# Shaping a minibinder against a Dialister Asp23/Gls24 protein

The target is an envelope stress response protein of the Asp23/Gls24 family, from Dialister. Its site combines a largely hydrophobic helix, a neighbouring sheet with an accessible edge, and a second helix beside that edge.

Target sequence: MVEDLHSVVSDEELYLKIEEIILAIPEVKGFTSEGLQHIVKGITSAFGKKVHKGILIRHDKNGMTINIFISLIYGCHVHEVGYLVQKQVQREILLLTDEPVLSVDVAVTEVIK

Starting 73-residue minibinder: SLIKSLEELAKFAKENGFIEPYNQLESIIKKLKKGPEKKEKYKNTIYDILDAVMRRPAKKGGYYFPNGDSPYQ

This is the structural model for those sequences.
Amino acid sequence: MVEDLHSVVSDEELYLKIEEIILAIPEVKGFTSEGLQHIVKGITSAFGKKVHKGILIRHDKNGMTINIFISLIYGCHVHEVGYLVQKQVQREILLLTDEPVLSVDVAVTEVIK
Amino acid sequence: SLIKSLEELAKFAKENGFIEPYNQLESIIKKLKKGPEKKEKYKNTIYDILDAVMRRPAKKGGYYFPNGDSPYQ
Repeated sequence: MVEDLHSVVSDEELYLKIEEIILAIPEVKGFTSEGLQHIVKGITSAFGKKVHKGILIRHDKNGMTINIFISLIYGCHVHEVGYLVQKQVQREILLLTDEPVLSVDVAVTEVIK
Repeated sequence: SLIKSLEELAKFAKENGFIEPYNQLESIIKKLKKGPEKKEKYKNTIYDILDAVMRRPAKKGGYYFPNGDSPYQ
């Protein structure tokens, strides 16, 4: 069990914050996966983590990496939206935790009308 | 179960040309099926494999934005 640390935020809080940030972006249709979602779900559940669609957080000795999988609305500026997602998640997570964020990798897997 | 999920990940890795991850997963699966190996022993390796597989760009109309940086400044 992870002990309560005054400056440490749980993975669940990080997942919920990322979901909040991304779903507030109007160009984002939702979270997706590459058909690996059920595999990711099975693996993360086996290690006692709740499953959050389209988000994978990994902790390393030097910080964390975040992988995000989303669909966007057809006709938006995909590169600008992808960058916006990346920057907002990075900024907000750094405000929430003392752990460095090594990368926020965003995959736009679908563009949907 | 973890073993079923690892078997599915191994199949995905093999089909997509991740040969070293596939070999690692098959070894882990075999050891976990045999008996008393704790799954926690392999947690980091399993997540390393997931990370490697998950970094692939989507093929159809997909876009990939690595490392938190963007060409838009």

The binder's first and third helices surround target Ile43 and Phe47. The third continues across the sheet, and a short binder strand pairs with target Val106 and Val108. All structures and binding effects described here are computed predictions rather than measurements. Each round alters the template, meaning the best design so far, and is compared with it.

## The helix ends and the tail

Round 1 combines Met54Leu and Tyr72His, and predicted affinity is essentially unchanged. In the third helix, leucine keeps methionine's contact with target Phe69 and trades target Val40 for Leu36, plausibly an even hydrophobic exchange. Neither residue at tail position 72 engages the target consistently. Like all changes that bring no gain, these are dropped.

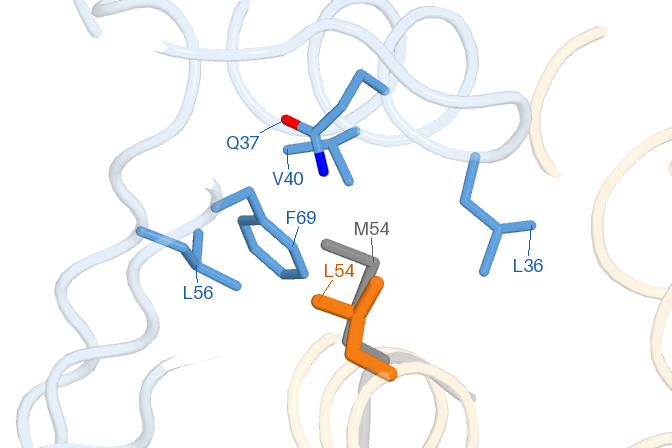
Met54Leu near target Leu36, Val40 and Phe69, with the old side chain gray, the new one orange and target residues blue. Here and below, any dashes link polar atoms that lie close in one sampled model; a bond that most other predictions lack is treated as absent in the text.

Round 2, Leu2Phe, has no clear effect on predicted binding. At the start of the first helix, the ring covers the same target residues as leucine: Ile43, Ala46 and Phe47. Elsewhere, the salt bridge from binder Asp48 to target Arg58 disappears without a net penalty.

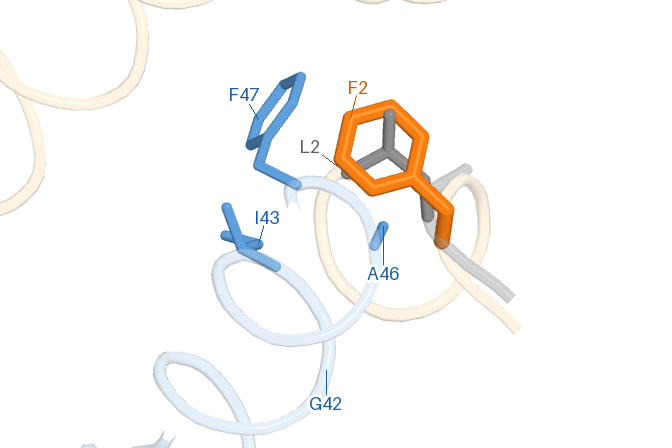
Leu2Phe beside target Ile43, Ala46 and Phe47, with the old binder superimposed on the new pose.

With Asp69Asn in round 3, predicted affinity holds steady. Neither side chain makes lasting contact from this tail position, so the lost charge probably matters little to the target.

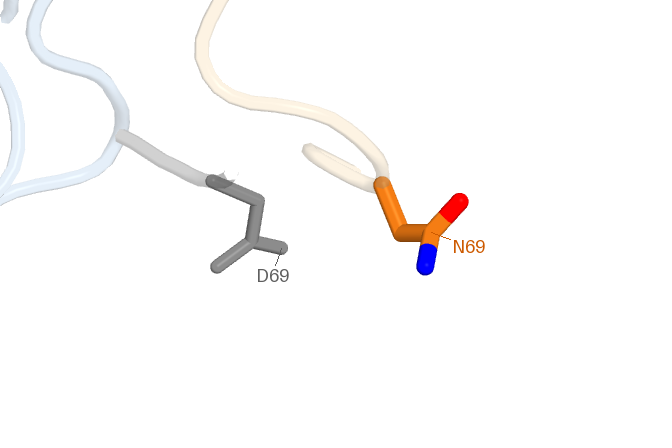
Asp69Asn in overlaid binders, with no target residue near enough to draw.

Round 4 introduces Ser70Met, again leaving predicted binding about the same. Serine only grazes target Tyr83 and Gln86, and methionine finds no stable partner. A hydrophobic side chain generally needs a surface to bury itself against.

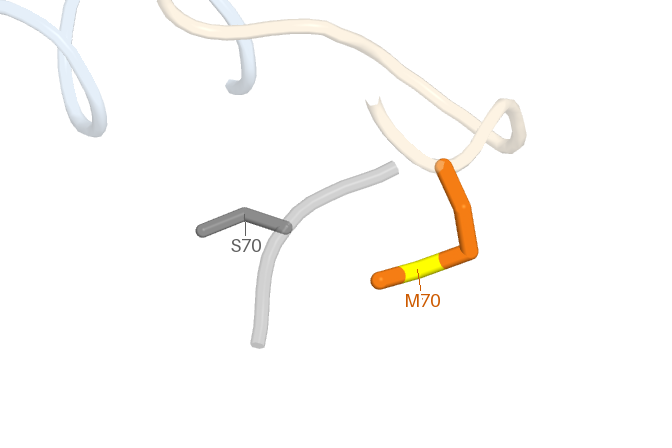
Ser70Met in overlaid binders, with no target residue within drawing distance.

Leu2Val, in round 5, is predicted neither to strengthen nor to weaken binding. The shorter valine retains target Ala46 but no longer reaches Ile43 or Phe47. With both larger and smaller residues tolerated, binder position 2 appears peripheral.

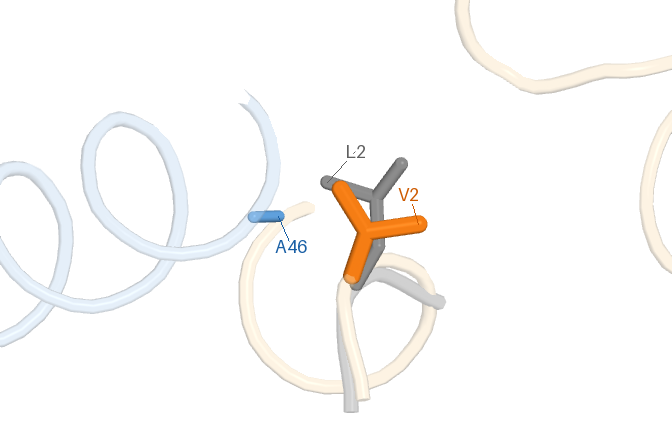
Leu2Val next to target Ala46, with the old binder superimposed on the new pose.

## Along the third helix

Round 6 makes Pro57Ala, and predicted affinity increases. Proline only brushes target Glu34, whereas alanine rests against it, and binder Met54 gains contact with target Ser33. Proline lacks the amide hydrogen used in helical hydrogen bonds, so alanine may let this end of the helix settle against the target loop. This design becomes the template.

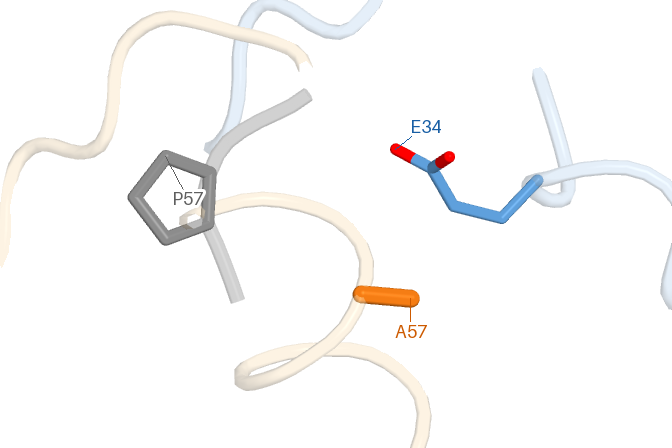
Pro57Ala next to target Glu34, with the old binder superimposed on the new pose.

Round 7 pairs Lys43Glu with Asp51Ile and is predicted to strengthen binding greatly. Binder Lys43 places a positive charge near target Lys49. Glutamate turns that likely repulsion into a salt bridge while still lying against target Phe47. At binder position 51, aspartate's hydrogen bond to target Asn67 gives way to isoleucine packing against target Leu56 and Asn67, which should bury more of the sheet.

Both changes make chemical sense, but they arrive together, so neither can take the credit alone. Both enter the template.

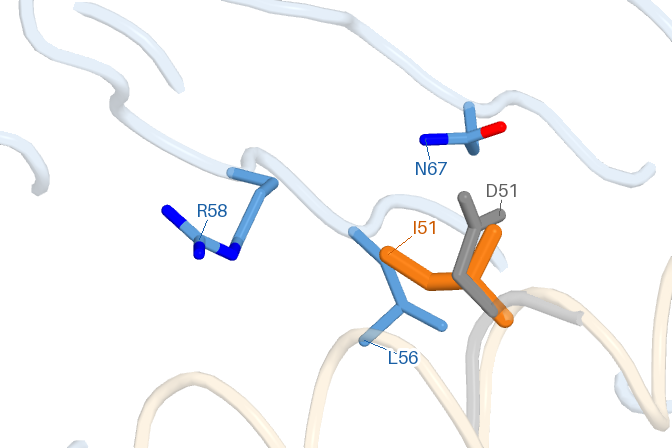
Asp51Ile facing target Leu56, Arg58 and Asn67.

## The loops and the rim of the interface

In round 8, Ala58Ser leaves predicted affinity level. Alanine sits at the fringe of target Glu34, Ala107 and Thr109. Serine makes closer contact with that threonine, apparently too little to matter.

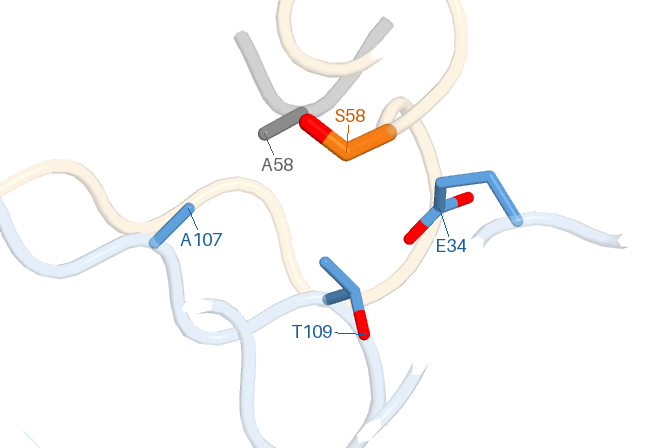
Ala58Ser among target Glu34, Ala107 and Thr109.

Round 9 brings Lys39Leu, Asn67Ala and Gly68Arg, with no appreciable shift in predicted binding. Binder Leu39 stays against target Phe47 but cannot reproduce lysine's hydrogen bond to the backbone of target Ala46. Binder Ala67 loses contact with target Ser103 yet keeps the hydrogen bond to target Asp105, which runs through backbone. Binder Gly68 lies just within reach of target Gln86, while arginine finds no regular partner.

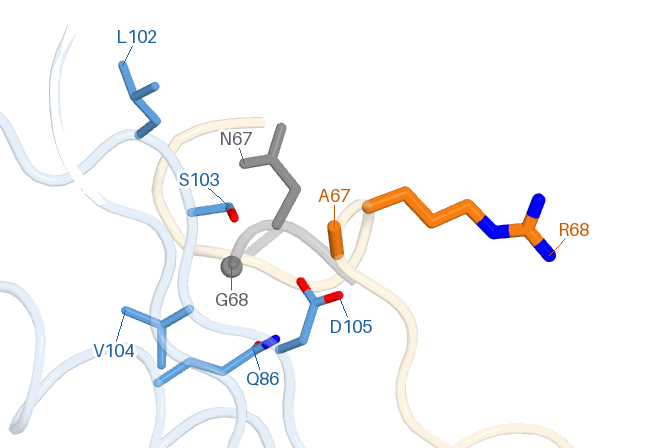
Asn67Ala and Gly68Arg near target Gln86, Ser103 and Asp105.

Predicted affinity also stays flat in round 10, with Phe12Met, Lys39Arg and Asp48Phe. Methionine takes over the contact with target Leu36. Arginine keeps target Phe47 but gives up the hydrogen bond to target Ala46. Binder Phe48 still lies against target Arg58, without aspartate's salt bridge. Both polar links have now been lost more than once at no net cost, suggesting that neither is essential.

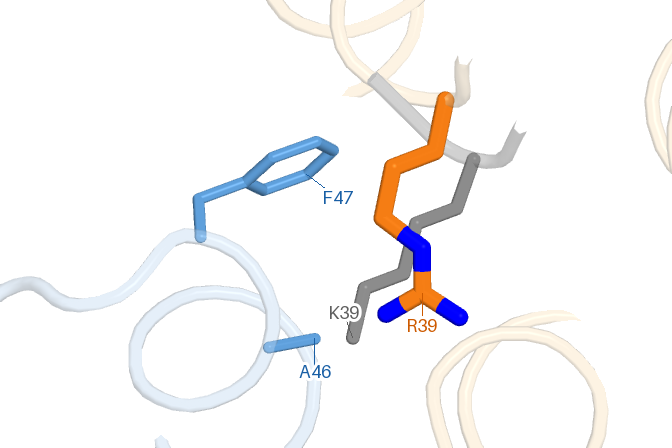
Lys39Arg beside target Ala46 and Phe47.

Round 11 tries Phe12Arg, and predicted binding is much as before. Arginine, like phenylalanine, leans on target Leu36, presumably using the nonpolar stem below its charged tip.

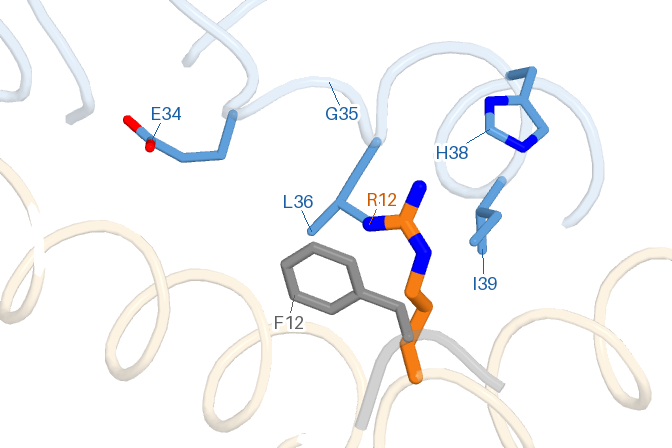
Phe12Arg near target Glu34, Leu36, His38 and Ile39.

Round 12, Phe12Leu, likewise makes no real difference to predicted affinity. Contact with target Leu36 persists, so binder position 12 seems not to need an aromatic ring. The template remains that of round 7.

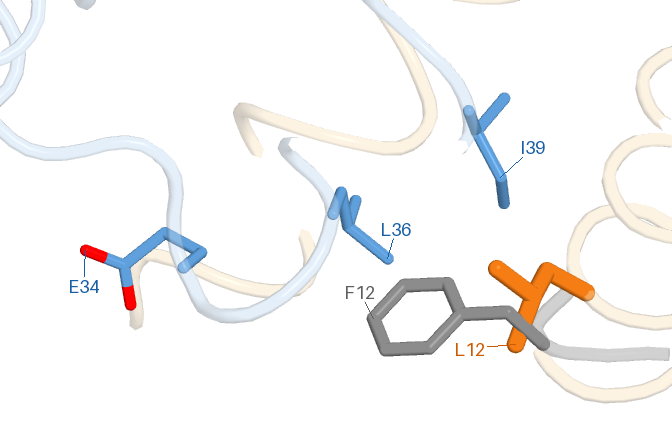
Phe12Leu near target Glu34, Leu36 and Ile39.

## The sheet face and its flanking residues

Round 13 joins Asn44Asp to Met54Ile, and predicted affinity decreases. Binder Asn44 rests against target Arg58, but aspartate hardly reaches it despite the complementary charge. Isoleucine keeps target Phe69 while exchanging target Ser33 and Val40 for Leu36. Binder Leu50 and Ile51 both lose target Leu56, and binder Ala57 loses target Glu34, suggesting that the helix sits less snugly. The template stays as it is.

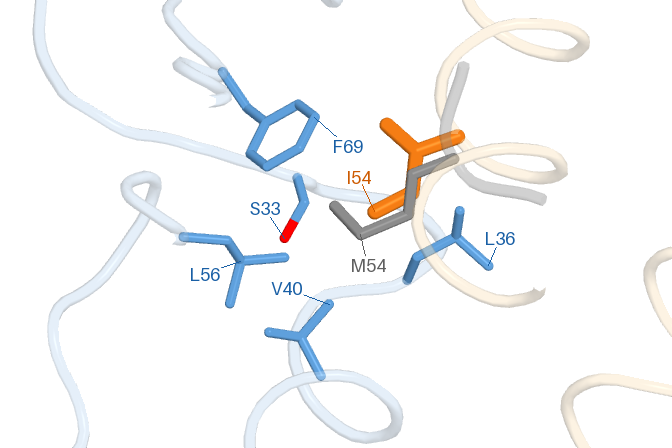
Met54Ile among target Ser33, Leu36, Val40, Leu56 and Phe69.

Phe12His, Met54Thr and Tyr64Val, together in round 14, are predicted to weaken binding. Histidine preserves the contact with target Leu36. Threonine, smaller and more polar than methionine, touches target Glu34 and Phe69 but loses Ser33 and Val40. On the binder strand, valine gives up tyrosine's hydrogen bond to target Asp105 and its close fit against Asp105 and Ala107. Given the tolerance at binder position 12, the other two changes are likelier causes, though they cannot be separated. None is kept.

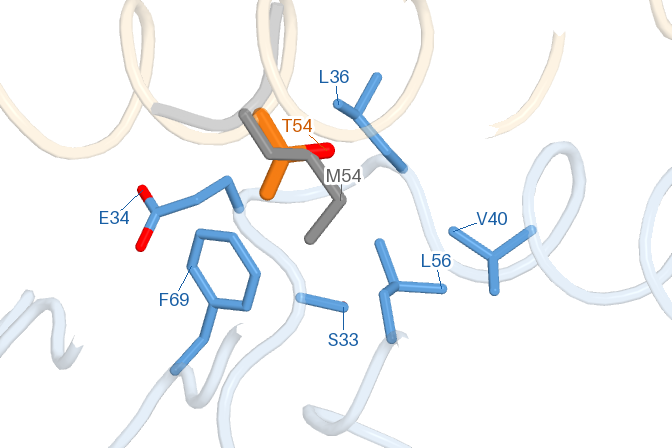
Met54Thr among target Ser33, Glu34, Val40 and Phe69.

Round 15 combines Asn44Asp, Met54Ile and Lys59Pro, and predicted affinity increases. Binder Asp44 replaces asparagine's packing against target Arg58 with a hydrogen bond involving backbone. Binder Ile54 loses target Val40 but retains Ser33 and Phe69 and adds Glu34. Binder Lys59 has no consistent partner, and proline only skims target Glu34, Thr109 and Glu110. Nearby, binder Ile51 gains target Phe69, binder Ala58 gains target Thr109, and binder Tyr63 packs against target Val108, although binder Arg55 loses its polar links.

Only Lys59Pro distinguishes this design from that of round 13, so proline accounts for the reversal in this background. Its own contacts explain little; it may instead stiffen the loop joining helix to strand and help seat both. All three changes enter the template.

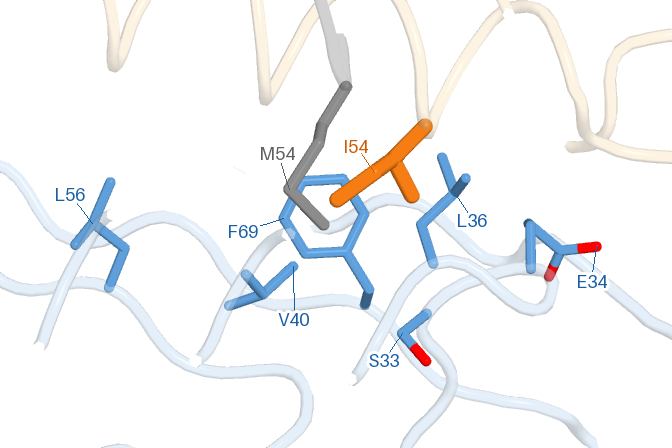
Met54Ile among target Ser33, Glu34, Leu56 and Phe69.

Round 16 makes Glu43Ile and Asp48Phe, a pair predicted to weaken binding. Isoleucine keeps the contact with target Phe47 but forfeits the salt bridge to target Lys49. Phenylalanine loses the bridge to target Arg58 and finds no steady replacement, and binder Asp44 also loses its hydrogen bond to that arginine. Leaving both positive charges without these partners is a plausible cost. Asp48Phe is tolerated in round 10, which points toward binder Glu43 as the more important acid, but the backgrounds differ. Both changes are dropped.

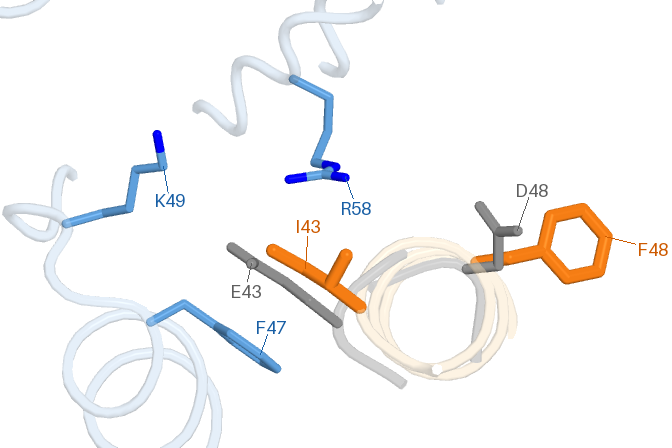
Glu43Ile and Asp48Phe opposite target Phe47, Lys49 and Arg58.

## The whole interface

The best design is the template from round 15, carrying Lys43Glu, Asn44Asp, Asp51Ile, Met54Ile, Pro57Ala and Lys59Pro. Its predicted affinity is far higher than that of the starting design, and its interface is modelled with confidence.

Final sequence: SLIKSLEELAKFAKENGFIEPYNQLESIIKKLKKGPEKKEKYEDTIYDILIAVIRRAAPKGGYYFPNGDSPYQ

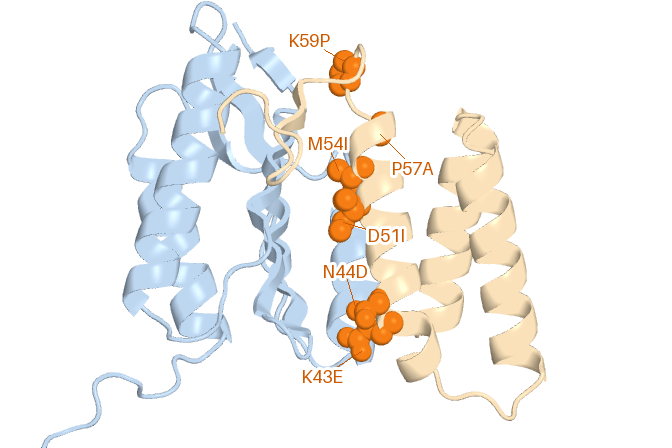
The final complex, with the target pale blue, the binder pale orange and side chains that differ from the start as orange spheres.

The predictions favor a third helix with a hydrophobic face and an acidic flank. Binder Ile46, Tyr47 and Leu50 cover the patch around target Ile43, while Ile51 and Ile54 extend that face to target Phe69. Glutamate at binder position 43 complements target Lys49, and acids at binder positions 44 and 48 face target Arg58. Proline's placement also appears to matter: alanine is favored over it at helical position 57, whereas it helps at loop position 59, at least alongside Asp44 and Ile54.

The aromatic binder strand of Tyr63, Tyr64 and Phe65 extends the target's sheet and reaches target His79. Its role, like that of binder positions 46, 47 and 50, is inferred mainly from contacts. Binder positions 2 and 12 accept varied side chains, and the tail changes tried offer no predicted gain.

The predictions argue against replacing both binder Glu43 and Asp48 with hydrophobic residues, shrinking positions 54 and 64 together, or introducing Asp44 and Ile54 without the loop proline.